A binder for this site on a P-II family nitrogen regulator from Bacteroidota has to satisfy several kinds of chemistry at once. Arginines and lysines share the surface with acidic loop residues and with exposed tyrosines and valines, so charges must find partners while nonpolar side chains find cover. The starting point is an 88-residue minibinder. All structures and binding outcomes here are computed, not measured.

Target sequence: MKKIEAIIRRSKYRIVKEALHQQGISFFSYWDVTGVGNEQKGSVYRGVSYSTSDIQRRYLSIVVNDEYEQIAINAILTAAKTGEVGDGKIFVSDIKEAYRIRTSEQGNATI

Starting binder: GRLTFREALELAEDVAENGTPEQLYDLMLILMSHIDDVIDEHEINVYGMNNQGMFEAAAKYFSEDEQKRFRKLYKRAKKIIKEWKENQ

Predicted starting complex, target first:
Amino acid sequence: MKKIEAIIRRSKYRIVKEALHQQGISFFSYWDVTGVGNEQKGSVYRGVSYSTSDIQRRYLSIVVNDEYEQIAINAILTAAKTGEVGDGKIFVSDIKEAYRIRTSEQGNATI
Amino acid sequence: GRLTFREALELAEDVAENGTPEQLYDLMLILMSHIDDVIDEHEINVYGMNNQGMFEAAAKYFSEDEQKRFRKLYKRAKKIIKEWKENQ
Repeated sequence: MKKIEAIIRRSKYRIVKEALHQQGISFFSYWDVTGVGNEQKGSVYRGVSYSTSDIQRRYLSIVVNDEYEQIAINAILTAAKTGEVGDGKIFVSDIKEAYRIRTSEQGNATI
Repeated sequence: GRLTFREALELAEDVAENGTPEQLYDLMLILMSHIDDVIDEHEINVYGMNNQGMFEAAAKYFSEDEQKRFRKLYKRAKKIIKEWKENQ
């Protein structure tokens, strides 16, 4: 089992969701995130301060069985890509175990 | 907070003439974040589009003046930023 996390443009979310759905991947969570991490000092130009730290992006969290890992990654890459800076990132990690709360079932069949 | 689209546009026009490519790059990201908001809010289909295509799809939600100024700025900014990145 793999956890796939993607940070994408908010404008691309709907087409990413559709691409994942077309591959049979319809169970995932999302939320909006704002400027994070190491604050680069903002810019000041002729007395006007600004930075990119307030730009919102959309975060996806998807858990899939191993055979769907590359399918999900390719769907996100294809749908979200513009080729320009700000396209975002995908992170992949291992998931040790998953449980269905309703039934206490565990393992690959729960996702 | 974040500059408005109009504030960022006006500043970027001046920065394109008198500032640095790095300053311009950040302002272009801010401008695109406003375009992203419009696309998300109005559920505009932007499949396969780059930043220029996404702006044109959202253009009617900006004033005619903002549309003209953004198109001119984007063309110039793309050239400046490309040259800057090639020299890094």

In the starting model, the binder's Leu3, Leu11, Val15, Leu27 and Ile30 cover a patch formed by target Tyr45, Val48 and Tyr50. Further along its second helix, Asp36, Asp37 and Asp40 face target Arg10, Ser11 and Arg58, and the following loop lies against target Lys12 and Ile15. Each mutant is made from the current lead and compared with it.

Proline in place of the binder's Glu64 leaves predicted binding about the same. This position in the fourth helix has no persistent contact with the target as either residue, and the lead keeps its glutamate.

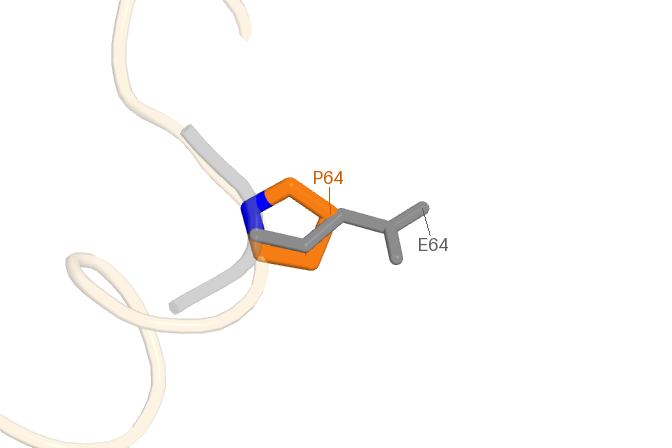
Proline in place of Glu64, with the old side chain gray and the new one orange; target residues, blue in these close-ups, are too distant to appear here. Throughout, dashed lines are the polar contacts of just the one model drawn; some don't hold up in repeat predictions, and the text doesn't count them.

Arginine in place of Asp36 gives a poorer predicted binder. The aspartate sits against target Ser11 and hydrogen-bonds to it, whereas the mutant cannot be placed on the target with confidence. A long, positive side chain is plausibly unwelcome so close to target Arg9 and Lys12.

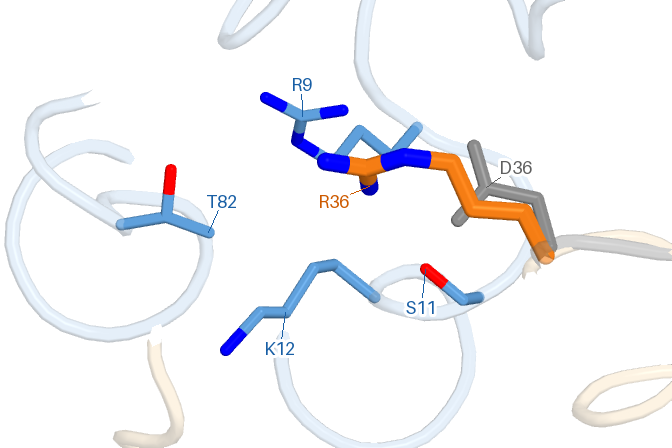
Arginine in place of Asp36, overlaid on the earlier design's pose, with target Arg9, Ser11, Lys12 and Thr82.

Methionine in place of Tyr25, in the second helix, is favored by the calculation and becomes the current lead. Both side chains rest against target Val85. A flexible, nonpolar methionine may fit the valine more comfortably than a rigid ring, though the contacts themselves show no difference.

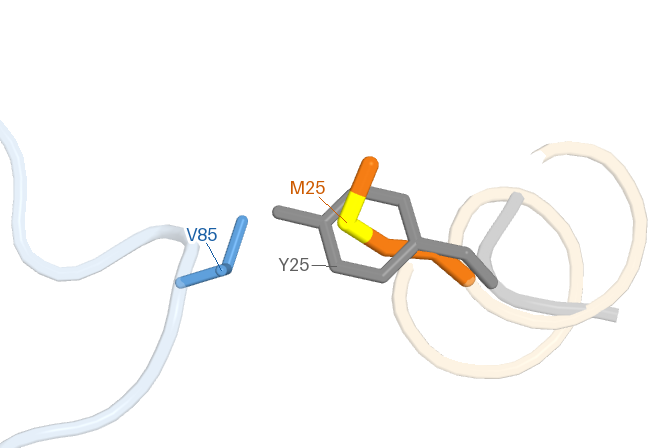
Methionine in place of Tyr25, beside target Val85.

With alanine in place of Ser63, the predicted effect is neutral. Neither residue engages the target from this binder loop, and the serine stays.

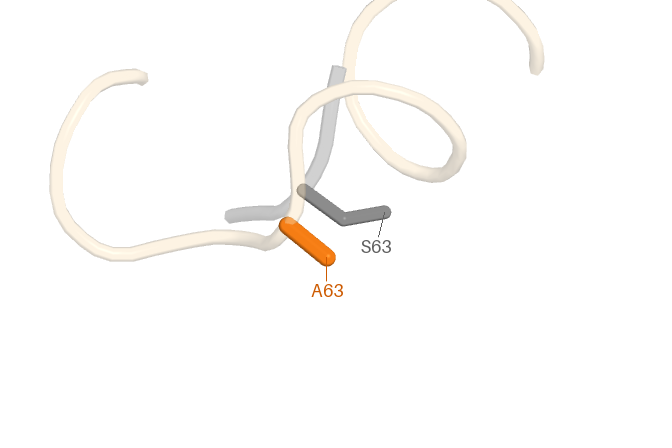
Alanine in place of Ser63, with no target residue near enough to draw.

Tyrosine in place of Arg2, together with serine in place of Ile44, is disfavored by the calculation. Position 2 loses its backbone hydrogen bond to target Asp54, and position 44 loses a glancing contact with target Arg14. The binder's Gly1 gains a main-chain hydrogen bond with target Ser49, apparently too little compensation. Either mutation could be responsible.

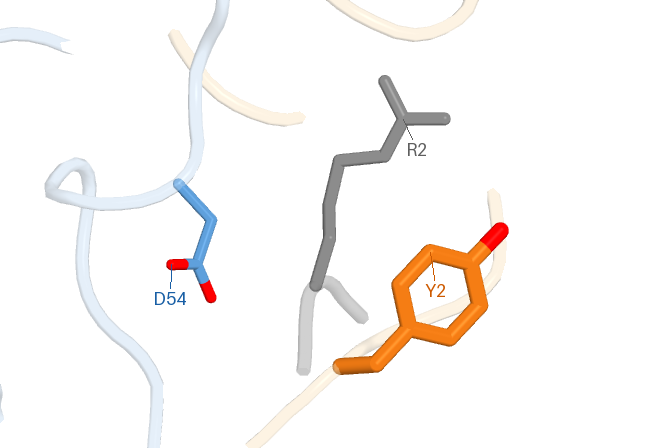
Tyrosine in place of Arg2, with target Asp54.

Glutamate in place of Gln23 makes no appreciable difference to the prediction. The glutamine has a backbone hydrogen bond with target Tyr50, while the glutamate only grazes Tyr45 and Tyr50. Elsewhere, binder Asn18 settles against target Arg46 and binder Asp14 loses its hydrogen bond to Tyr45. These shifts may offset one another, and the lead is unchanged.

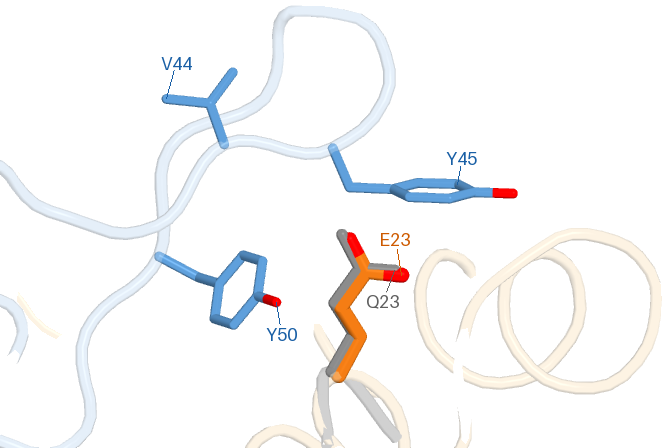
Glutamate in place of Gln23, near target Val44, Tyr45 and Tyr50.

For tyrosine in place of Ile39, the predicted effect is negative. Both residues lie against target Ser11 from the second helix, so the contacts do not explain the loss. The ring may be too bulky for a spot that suits a compact aliphatic group.

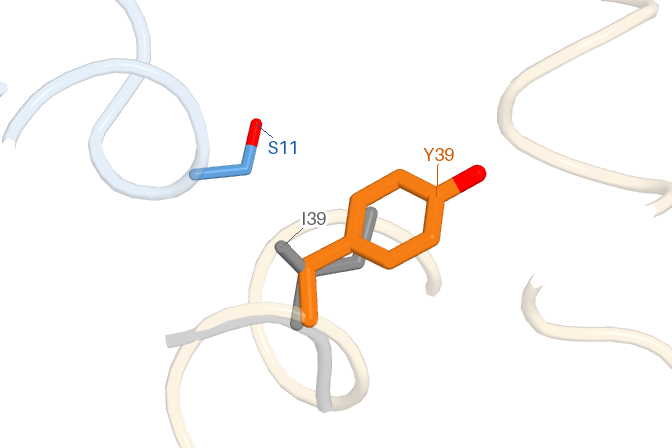
Tyrosine in place of Ile39, beside target Ser11.

Glutamate in place of Asn51, in the third helix, makes a far better predicted binder and is carried forward. The asparagine hydrogen-bonds to target Glu84 through both backbone and side chain. The glutamate gives up those bonds and sits close to Glu84's like charge, but it reaches target Arg9 and forms a salt bridge. Binder Asp36 now pairs with Arg9 as well, and Glu84 exchanges a hydrogen bond from binder Tyr74 for a salt bridge with binder Lys78. This network of ion pairs probably outweighs the repulsion.

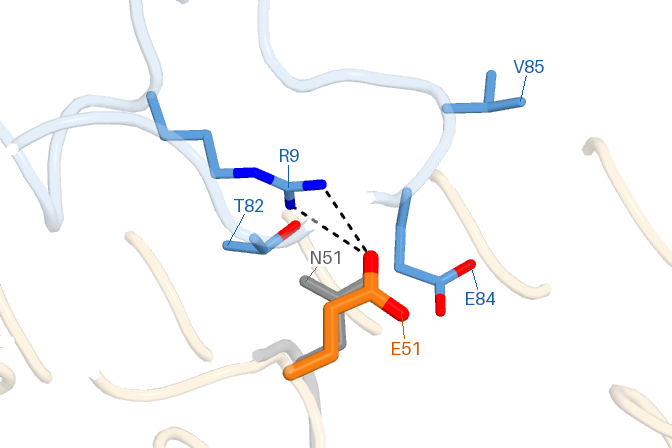
Glutamate in place of Asn51, among target Arg9, Thr82, Glu84 and Val85.

A mutant with tyrosine in place of Gly19 and serine in place of Met54 is strongly disfavored by the calculation. The glycine's faint contact with target Tyr45 disappears, as does the methionine's packing against target Lys12. Binder Asn18 takes over from Asp14 in hydrogen-bonding to Tyr45, and Asp36 leans onto target Arg9. Serine may be too short to cover the lysine's hydrocarbon stem, but losing a flexible loop glycine could matter too.

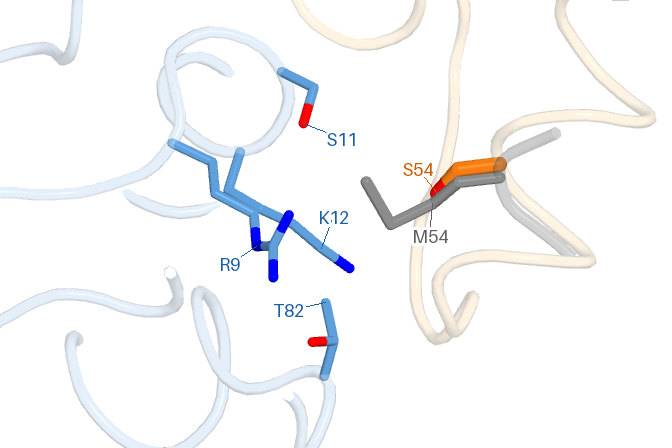
Serine in place of Met54, with target Arg9, Ser11, Lys12 and Thr82.

Glutamate in place of Asp36, combined with valine in place of Asp37, yields a much poorer predicted binder. Glu36 keeps the bonds to target Arg9 and Ser11 and adds a salt bridge to Arg57, while Val37 gives up the salt bridge to target Arg10. Binder Asp40 gains target Arg14 but no longer packs against Arg10, and binder Tyr47 meets target Ala79. Farther away, binder Arg2 and Gln23 lose their backbone hydrogen bonds. The longer acid may shift the helix, although the two mutations cannot be separated.

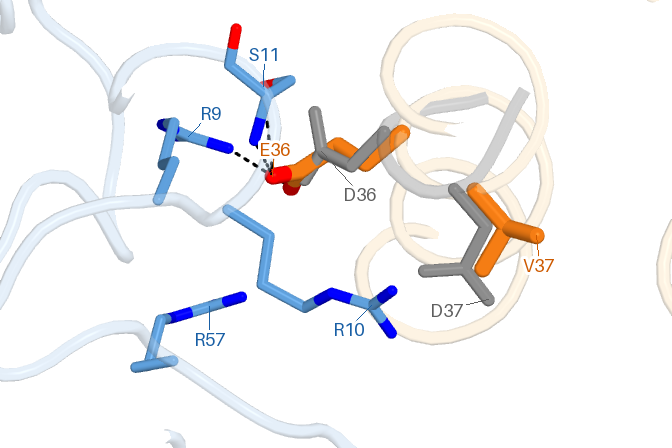
Glutamate and valine in place of Asp36 and Asp37, with target Arg9, Arg10, Ser11 and Arg57.

When glutamines go in place of both Asp36 and Met54, the predicted effect is strongly negative. Gln36 still touches target Arg9 and Ser11, but without the salt bridge or hydrogen bond. Gln54 leaves target Lys12 to hydrogen-bond with Ser11, and binder Glu51 stops packing against Arg9. Longer residues at position 36 have now fared badly whether positive, negative or neutral, which suggests that size matters along with charge. Only the arginine was tested alone, however.

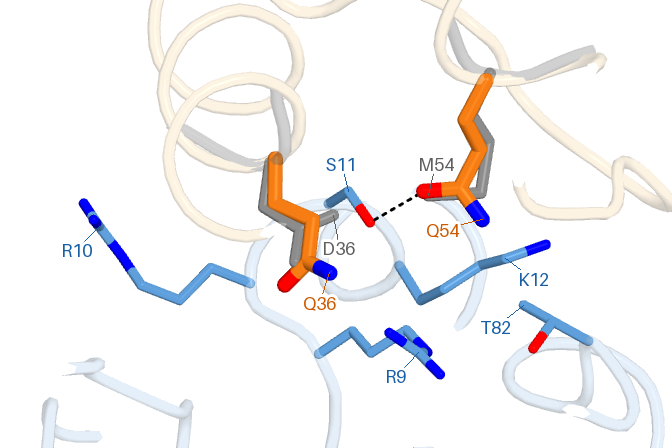
Glutamines in place of Asp36 and Met54, with target Arg9, Arg10, Ser11, Lys12 and Thr82.

Glutamate in place of Gln23, now on the lead carrying Glu51, is neither favored nor disfavored by the calculation. Packing against target Tyr50 replaces the backbone hydrogen bond to it. As before, binder Asn18 gains target Arg46 while Asp14 loses its bond to target Tyr45, and the glutamine is retained.

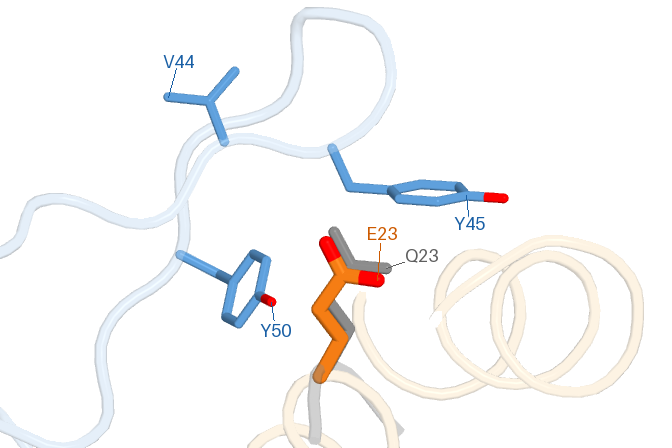
Glutamate in place of Gln23, with target Val44, Tyr45 and Tyr50.

Alanine in place of Asp37, along with glutamate in place of Tyr47, produces a better predicted binder, and both enter the lead. Ala37 only brushes target Arg10, without the salt bridge, and Glu47 lies on target Ile15 as the tyrosine did. Binder Ile30 gains contact with target Ser51, while Arg2 and Gln23 lose their backbone hydrogen bonds. The contacts offer no clear reason for the gain, though an acid at 47 might suit the generally basic surroundings. Neither mutation can be credited alone, but the Asp37 salt bridge is evidently dispensable here, so its loss need not explain the Val37 mutant's result.

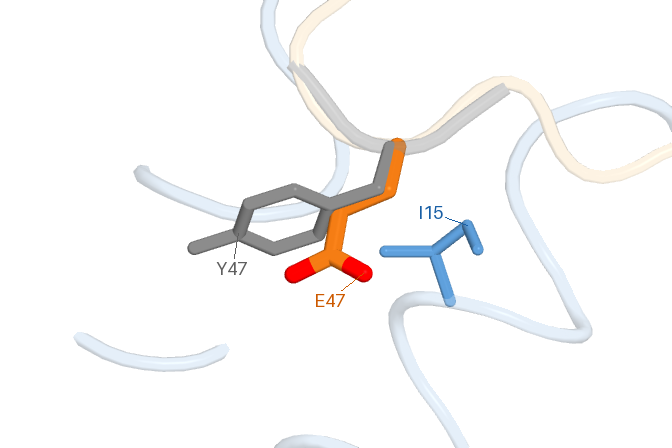
Glutamate in place of Tyr47, against target Ile15.

Pairing glutamate in place of Gln23 with alanine in place of Glu66 has no clear predicted effect. In this lead Gln23 only skims target Tyr45 and Tyr50, and the glutamate rests more fully on Tyr50. Position 66, in the fourth helix, stays clear of the target. Neither mutation is kept.

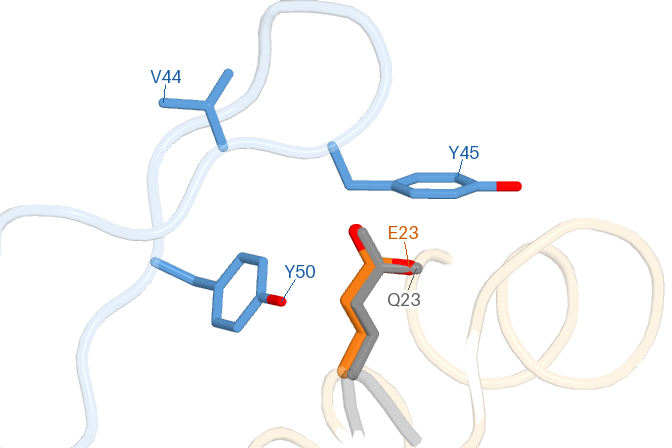
Glutamate in place of Gln23, alongside target Val44, Tyr45 and Tyr50.

Lysine in place of Glu41 gives a comparable predicted binder, so the lead stands. The glutamate has only a marginal contact with target Arg10, and the lysine has no lasting one. This part of the second helix seems too peripheral for a charge reversal to count.

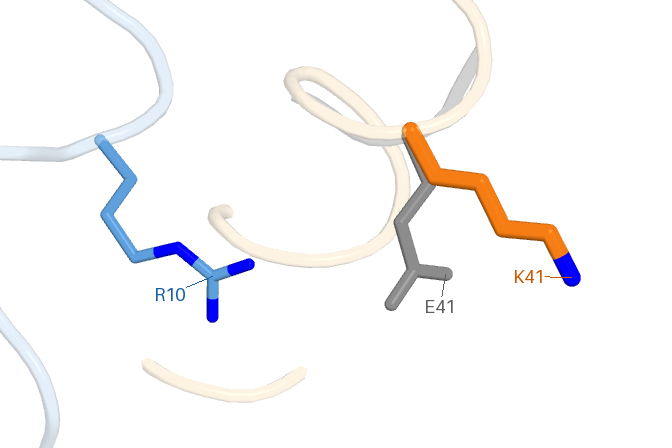
Lysine in place of Glu41, near target Arg10.

The calculation is indifferent to glutamate in place of Gln23 combined with alanine in place of Ser63. Glu23 again turns a light touch into packing against target Tyr50, and position 63 remains out of contact. Neither is adopted.

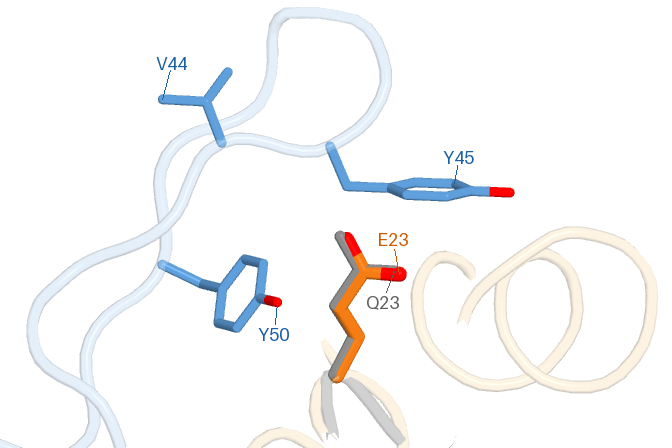
Glutamate in place of Gln23, shown with target Val44, Tyr45 and Tyr50.

The best design therefore carries Met25, Ala37, Glu47 and Glu51. It is a far better predicted binder than the start, and its interface is modelled with confidence.

Final binder: GRLTFREALELAEDVAENGTPEQLMDLMLILMSHIDAVIDEHEINVEGMNEQGMFEAAAKYFSEDEQKRFRKLYKRAKKIIKEWKENQ

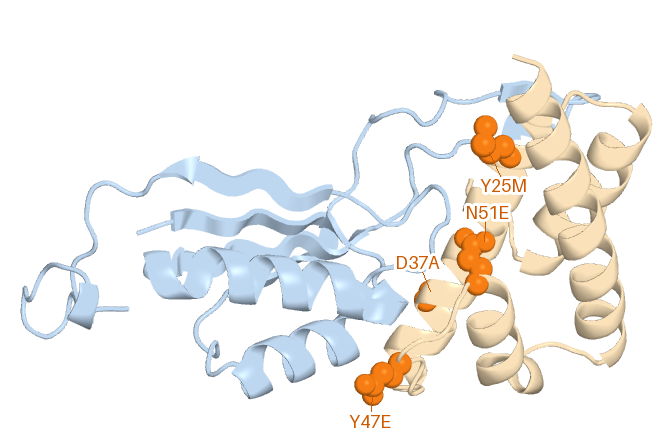
The final complex, with the target pale blue, the binder pale orange and the side chains that differ from the start as orange spheres.

The predictions favor a binder that meets this target's arginines with well-placed acids: glutamate at 51 and a short aspartate at 36 for Arg9, Asp40 for Arg10 and Arg58, Glu43 for Arg14, and Asp14 for Arg46. Binder Lys78 supplies the opposite charge for target Glu84. Aliphatic residues at binder positions 3, 11, 15, 27 and 30 cover the target's tyrosine patch, though none was varied. Target Lys12 is held by the backbone of binder residues 46 and 49 and by Met54, which is best kept, since both mutants replacing it fared badly, albeit with a second mutation.

Methionine is preferred to tyrosine at binder position 25, although target Val85 is met by Leu29 in the final model, and Ala37 and Glu47 are favored as a pair. The calculations argue against arginine at 36 and, less directly, other long side chains there, and against tyrosine at 39. The substitutions tried at 23, 41, 63, 64 and 66 make little predicted difference.